# Fitting a nanobody to the helical face of a bacterial toxin

How does a protein grip a surface where small, oily side chains sit among polar and charged ones? It has to cover the nonpolar patches without cutting the polar groups off from water and leaving them unpartnered. That is the problem at this largely helical site on a bacterial RelE/ParE family toxin, part of a type II toxin-antitoxin system.

The target sequence: MDSLNSKQAQKVAWVLQLVEELEVVPTTYLKKLVSTDDIWEIRVQVSGSIFRLLGFFDHDNLVILNHGFQKKTQKTPPKEIKIAESRKKDYLQRKPL

The starting nanobody (VHH): EVQLVESGGGLVQPGGSLRLSCAASGFTFSSYIMSWVRQAPGKGLEWVSYILRRGTYSNYADSVKGRFTISRDNSKNTLYLQMNSLRAEDTASYYCARNSLKGPGYDVWGQGTLVTVSS

A model of the two together, with the target as the first chain:
Amino acid sequence: MDSLNSKQAQKVAWVLQLVEELEVVPTTYLKKLVSTDDIWEIRVQVSGSIFRLLGFFDHDNLVILNHGFQKKTQKTPPKEIKIAESRKKDYLQRKPL
Amino acid sequence: EVQLVESGGGLVQPGGSLRLSCAASGFTFSSYIMSWVRQAPGKGLEWVSYILRRGTYSNYADSVKGRFTISRDNSKNTLYLQMNSLRAEDTASYYCARNSLKGPGYDVWGQGTLVTVSS
């Protein structure tokens, strides 16, 4: 798996900031995954590759559940979605109320 | 005045540890993603790590992953970098940087703190 370089890290951080700040985020960067437990995909295209993060919103708080760096695939692998859903369940069970 | 002031650098032996601090003032610290960036002598800038505004997610350059930990305390307006298992190649000036809201990149820098890893 390729590591982020300085330009990639700057762009990924900027997109994450947009997702946290804007009420309406362009679908270029943020997409709700159909047929999941309300998992969202954050996509950052940089240097010909796509960095993807999976997360959900706990009220207004973005919670990142996993991430990957993929060159050509257009779909998030089902196993990554399953991992994210498991981590969301674990997060919600441990969250103080 | 917007300011970032790093501290905690110094001379350390290989395998040692240091904790860097970055005191922020003059802006709403909790509204910004923060980063550490380093520059080895005679080299260009190298991104080290960033951390989200609430500290809920961070990421690292592969060269430091598993050895360095970024953290923040928004109540103290302070960013931290815990550096463990230091190597000679970690020798650099370490800069605290505020990620820009206007696009990719950094709009506020500290003056840096020097870390030297040597026998």

All structures and binding changes here are computational predictions, not experimental observations. Residues are numbered sequentially along each chain, without an antibody numbering scheme. The nanobody meets the toxin through its framework and its three binding loops, CDR1 to CDR3. Each mutant is built from and compared with the working design, the best one so far.

## The helix and its neighboring strands

What does I33E do in the binder's CDR1? It is predicted to be severely damaging. Isoleucine rests against target A13 and Q17, whereas the glutamate mutant has no reliably modelled binding position. Burying a charge beside an alanine methyl group is probably costly.

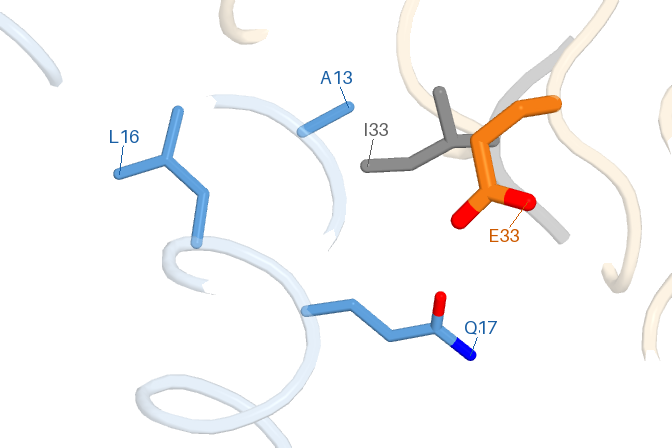
I33E is shown with the old side chain gray, the new one orange, and target A13, L16 and Q17 blue. The close-ups each come from a single predicted structure, whose polar contacts are dashed; the description keeps to bonds found in a majority of the models.

How does P104L fare in CDR3? It is predicted to diminish binding. Proline touches target Q10, K11 and W14, and leucine keeps only the last two. Proline's compact ring, which also restrains the backbone, may fit here in a way an open chain cannot.

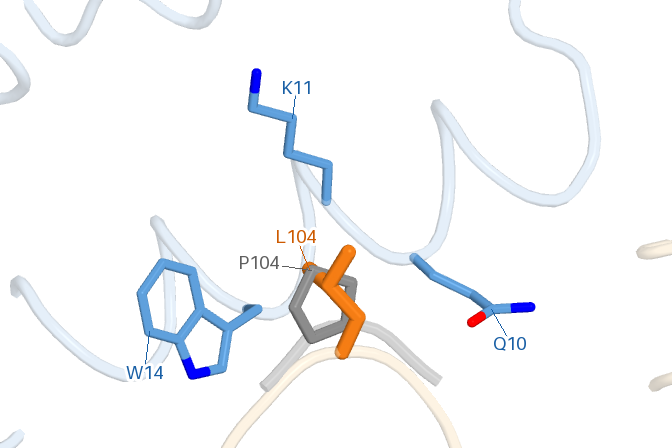
P104L is shown beside target Q10, K11 and W14.

What happens when R53K exchanges one positive side chain for another in CDR2? The substitution is predicted to be tolerated. Arginine forms salt bridges with target E20 and E21 and a hydrogen bond to the E20 backbone. Lysine still lies against E20 but bridges only to E21, which seems to suffice at this acidic patch. With no gain, arginine stays.

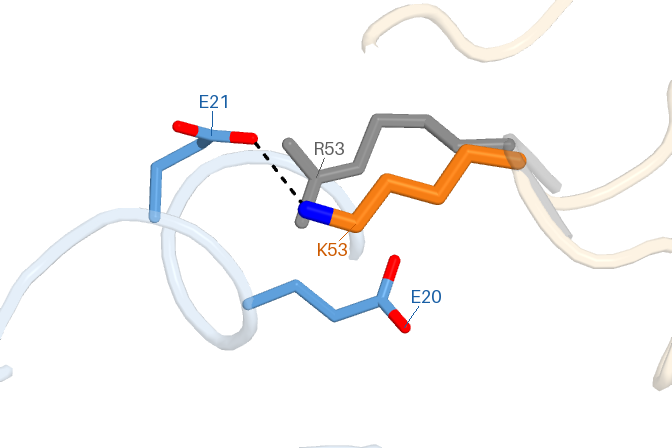
R53K appears with target E20 and E21.

Does removing a hydroxyl through Y57F matter in CDR2? Predicted binding is essentially unchanged. Both rings sit against target L16, L53, I64 and H67, but phenylalanine cannot make tyrosine's hydrogen bond to H67. That bond appears dispensable, though the working design keeps tyrosine.

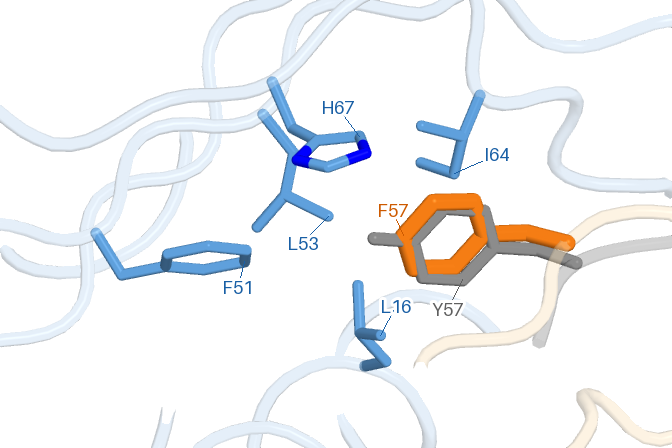
Y57F is drawn among target L16, F51, L53, I64 and H67.

What comes of adding a side chain to CDR3 with G105L? It is predicted to diminish binding sharply. Glycine only grazes target Q10, yet the leucine mutant cannot be placed with confidence. The loop may need glycine's small size or its unusual backbone freedom.

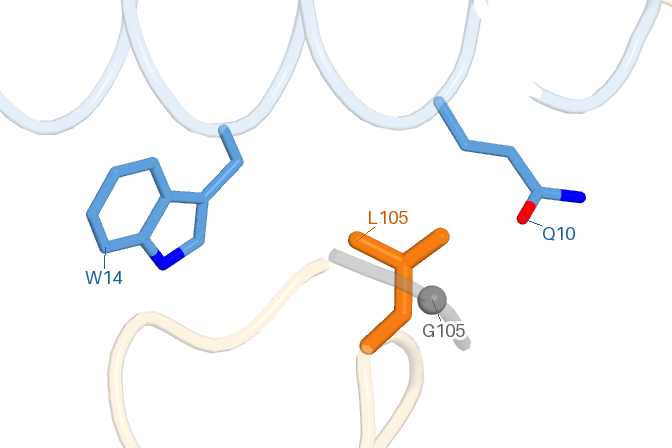
G105L is shown near target Q10 and W14.

Can leucine stand in for the CDR2 tyrosine, as Y57L? This is predicted to be highly damaging. The fit against target L16, L53, I64 and H67 gives way to an uncertain complex. Since phenylalanine is tolerated, the patch seems to need a broad, flat ring as well as nonpolar character.

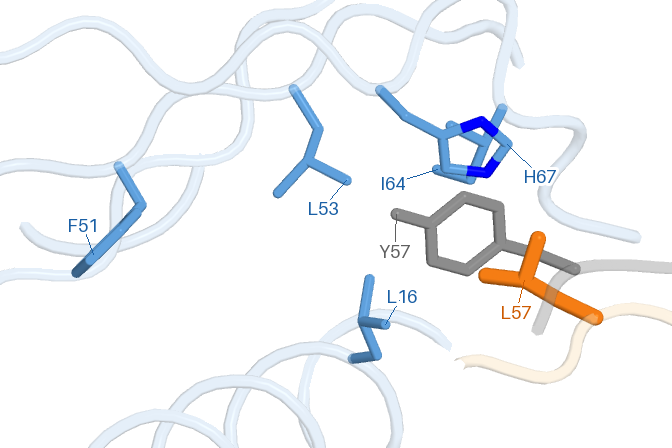
Y57L appears among target L16, F51, L53, I64 and H67.

## CDR3 beside the target's Q17

What does the more polar side chain of L101H bring? The change is predicted to be neutral. Leucine leans on target Q17, and histidine keeps that contact while adding a hydrogen bond. The new bond may only repay the cost of shedding water, and leucine is retained.

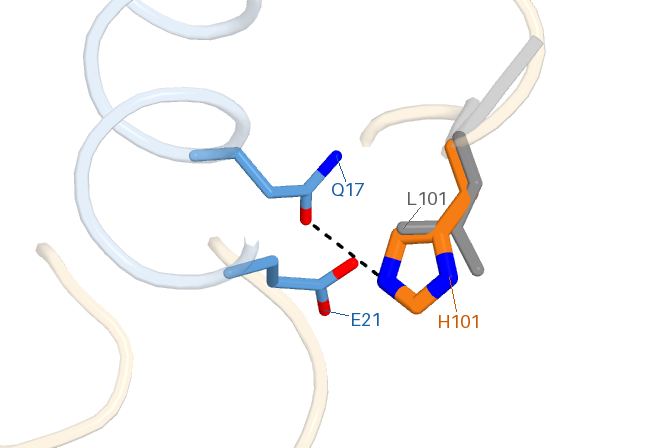
L101H is drawn with target Q17 and E21.

How about N99D, which turns an amide into an acid? It is predicted to boost binding, and it joins the working design. Both residues merely brush target A13 and Q17, so direct contacts do not explain the gain. Elsewhere, binder D62 now lies near target D2, a pairing of like charges that would not be expected to help.

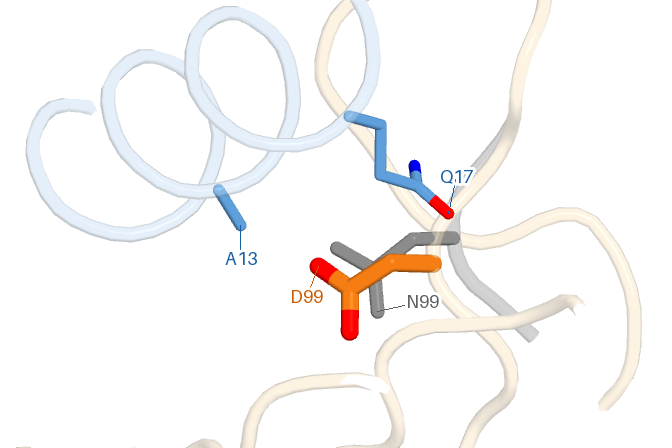
N99D is shown beside target A13 and Q17.

## CDR1 and CDR2 around the target's L16

What does the small, polar side chain of Y57T do? It is predicted to diminish binding greatly. Of tyrosine's partners, threonine keeps only target I64, where it also hydrogen-bonds to the backbone. The nanobody shifts, and binder Y50 loses contact with target A9. A new hydrogen bond apparently cannot replace the ring's broad coverage.

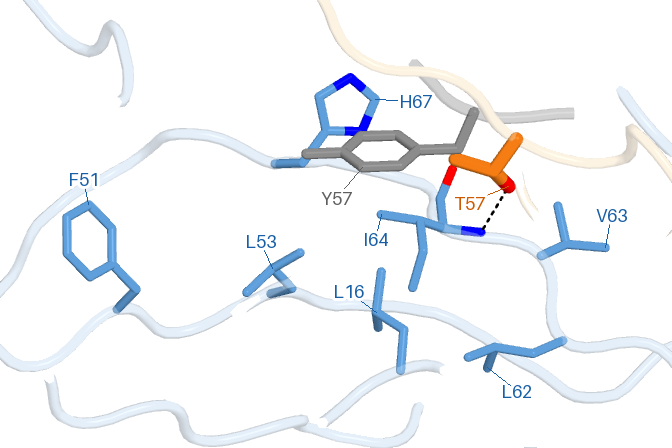
Y57T appears with target L16, F51, L53, L62, V63, I64 and H67.

How does another CDR2 tyrosine respond to losing its hydroxyl, in Y50F? This substitution is predicted to be tolerated. In the working design tyrosine touches target A9 and L16, while phenylalanine touches V12, A13 and L16. Either ring seems to suit this nonpolar stretch of helix, and tyrosine remains.

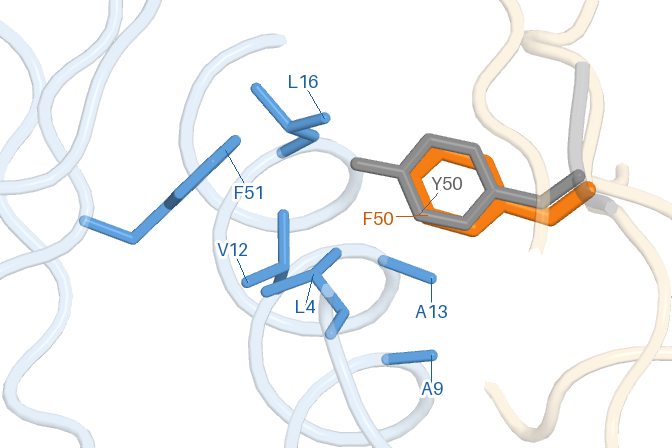
Y50F is drawn with target L4, A9, V12, A13, L16 and F51.

What follows from I33T, which keeps a branched side chain in CDR1? It is predicted to be damaging. Threonine preserves isoleucine's contact with target Q17, including a hydrogen bond from the binder backbone, but loses A13. Binder Y50 also parts from target L16. Together with I33E, this suggests a need for nonpolar bulk here.

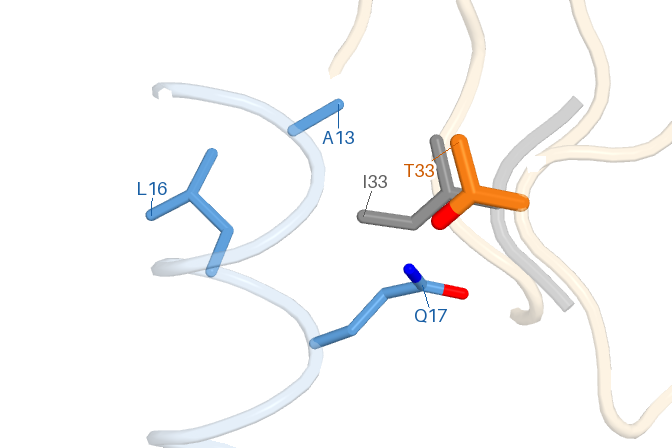
I33T is shown beside target A13, L16 and Q17.

## The patches at the target's W14 and L16

What happens when G103W puts a large ring into CDR3? The substitution is predicted to diminish binding. Tryptophan, like glycine, hardly reaches target W14, so the contacts offer no explanation. The cost may lie in the shape of the loop.

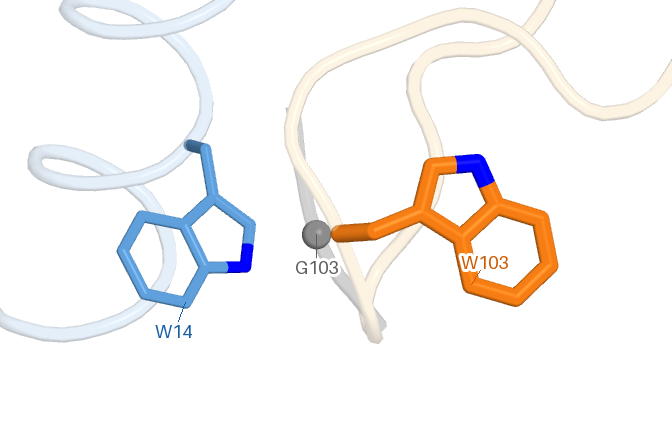
G103W appears near target W14.

Can CDR2 take an acid, as in Y50D? The change is predicted to be very damaging. Tyrosine covers target A9 and L16, but aspartate yields no convincing bound arrangement. Given that phenylalanine is tolerated, the likely trouble is trading a ring for a short, charged group against a nonpolar surface.

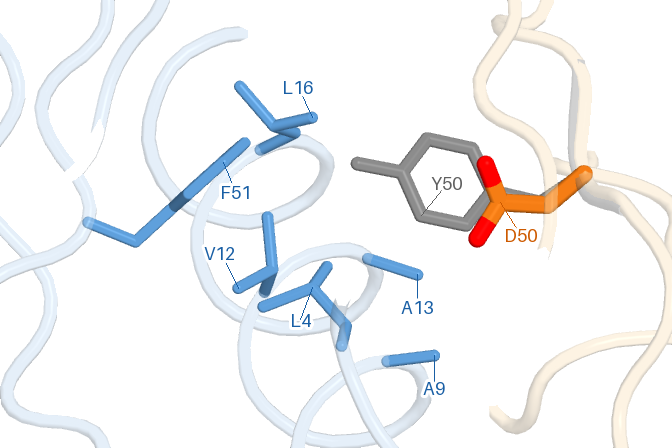
Y50D is laid onto the earlier design's pose, with target L4, A9, V12, A13, L16 and F51.

Where does P104I leave CDR3? Predicted binding falls steeply. Isoleucine touches target Q10, K11 and W14 just as proline does, but the backbone of binder L101 loses its hydrogen bond to W14. This suggests that proline helps position the surrounding loop, a role that matching its contacts does not fill.

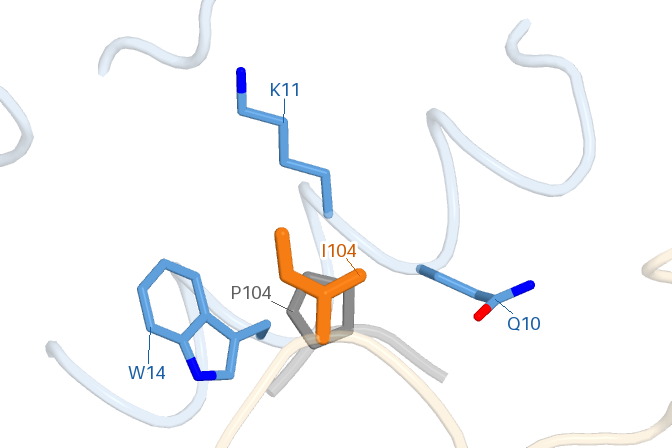
P104I is drawn beside target Q10, K11 and W14.

What about the long side chain of Y57R in CDR2? It is predicted to be severely damaging. Tyrosine's seat on target L16, L53, I64 and H67 has no dependable counterpart in the mutant. Flexible, charged arginine is probably a poor match for a mostly nonpolar patch that favors aromatic rings.

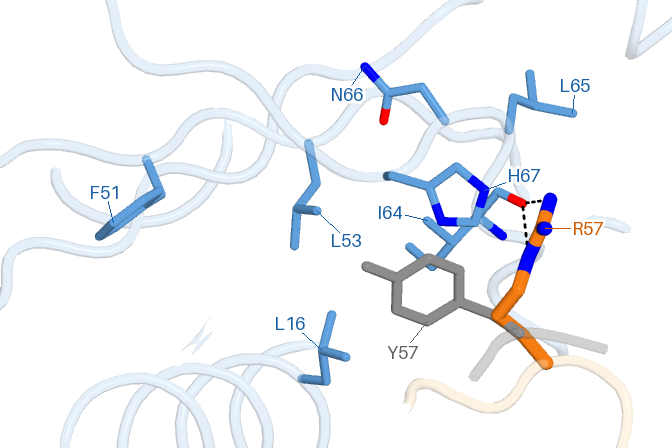
Y57R is shown among target L16, F51, L53, I64, L65, N66 and H67.

How does stiffening CDR3 with G103P play out? It is predicted to diminish binding drastically. Glycine makes only glancing contact with target W14, yet proline leaves the nanobody's placement unresolved. With tryptophan also unfavorable, the loop may rely on a turn that glycine makes most easily.

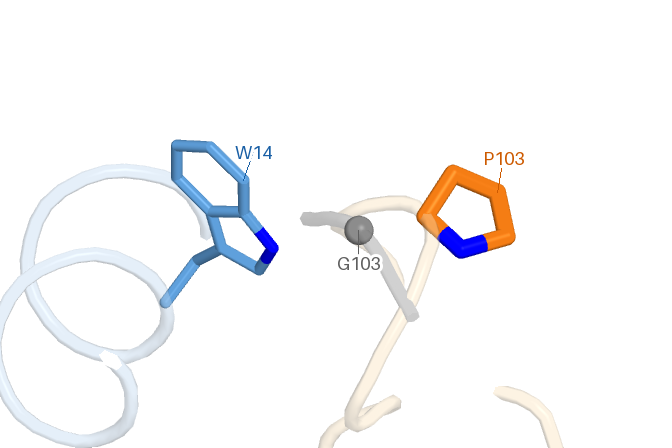
G103P appears beside target W14.

## Along the helix from the target's Q10 to Q17

What does Y106K, a swap of ring for charge in CDR3, achieve? It is predicted to be strongly damaging. Tyrosine lies against target Q10, and no trustworthy complex emerges with lysine. The ring may support both that contact and the loop itself, though one mutant cannot separate losing it from adding a charge.

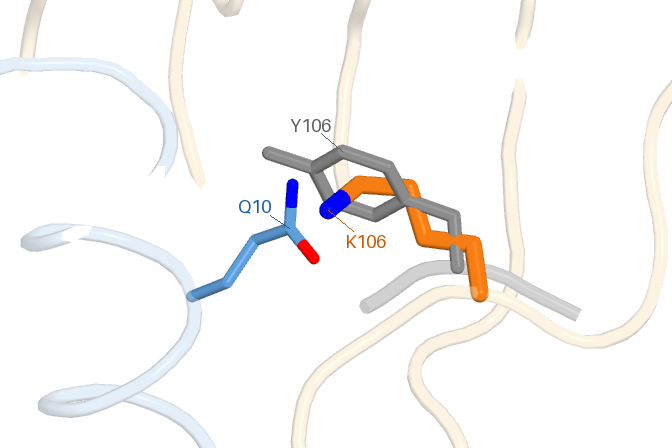
Y106K is drawn with target Q10.

What is the effect of shrinking a CDR1 side chain through Y32N? It is predicted to be advantageous, and the working design takes it on. Tyrosine and asparagine each only skim target Q17, so the contacts leave the improvement unexplained. An indirect effect on the loop is possible.

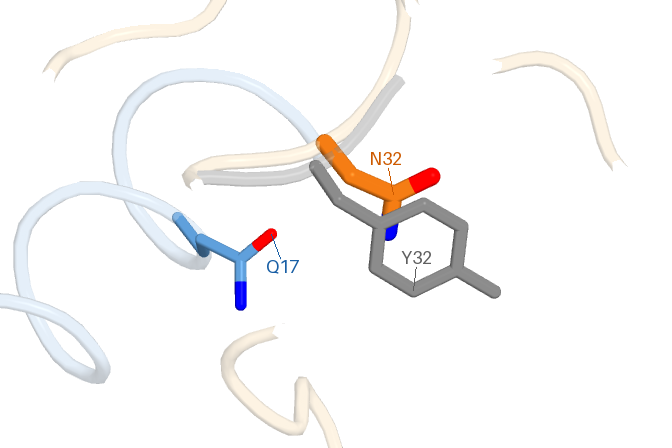
Y32N is shown near target Q17.

How does a negative charge fare in CDR3, as P104D? It is predicted to diminish binding markedly. Proline nestles against target Q10, K11 and W14. Aspartate could in principle pair with that lysine, but no credible binding position results. As with leucine and isoleucine, losing proline's shape is a plausible cause.

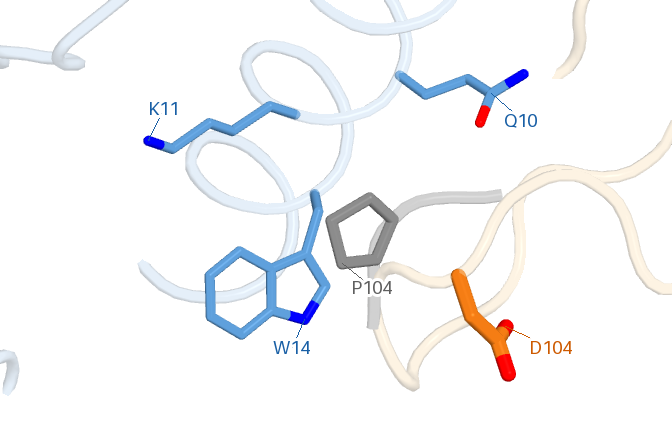
P104D appears with target Q10, K11 and W14.

## The whole interface

The best design carries N99D and Y32N. It is predicted to bind far better than the starting nanobody, and its interface is modelled with confidence.

Its sequence: EVQLVESGGGLVQPGGSLRLSCAASGFTFSSNIMSWVRQAPGKGLEWVSYILRRGTYSNYADSVKGRFTISRDNSKNTLYLQMNSLRAEDTASYYCARDSLKGPGYDVWGQGTLVTVSS

In this complex, binder D99 rests on target A13 and makes a hydrogen bond from its own backbone to target Q17. Framework K65 of the binder also hydrogen-bonds to the backbone of target D2.

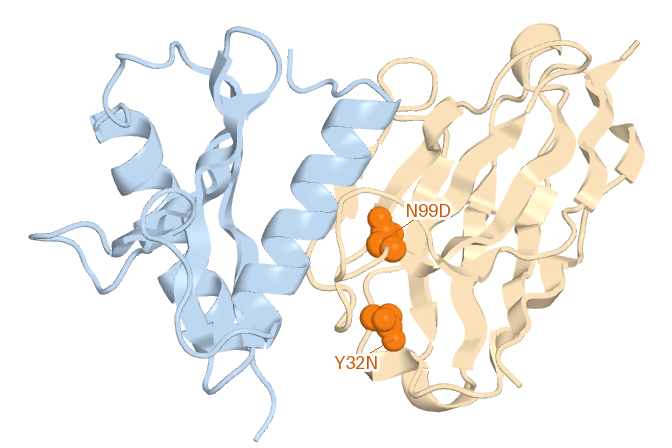
The final complex shows the target in pale blue and the binder in pale orange, with the side chains from Y32N and N99D as orange spheres.

The predictions favor a binder that covers the toxin's nonpolar surface with aromatic rings. Tyrosine or phenylalanine suits binder position 57, against target L16, L53, I64 and H67, and also position 50, along the helix. Isoleucine is preferred at binder position 33, over target A13, and either arginine or lysine serves at position 53, facing the target's acidic E20 and E21. Binder W47 contacts target L4, S6 and A9, though no mutant tests its importance.

In CDR3, the predictions favor P104 between glycines 103 and 105, followed by Y106, to fit the target's Q10, K11 and W14, while position 101 accepts leucine or histidine. They disfavor replacing that proline or those glycines, losing the ring at 57, and putting glutamate at 33, aspartate at 50 or lysine at 106. The predicted gains come from aspartate at 99 and asparagine at 32, small polar side chains at binder positions that start out hardly touching the toxin.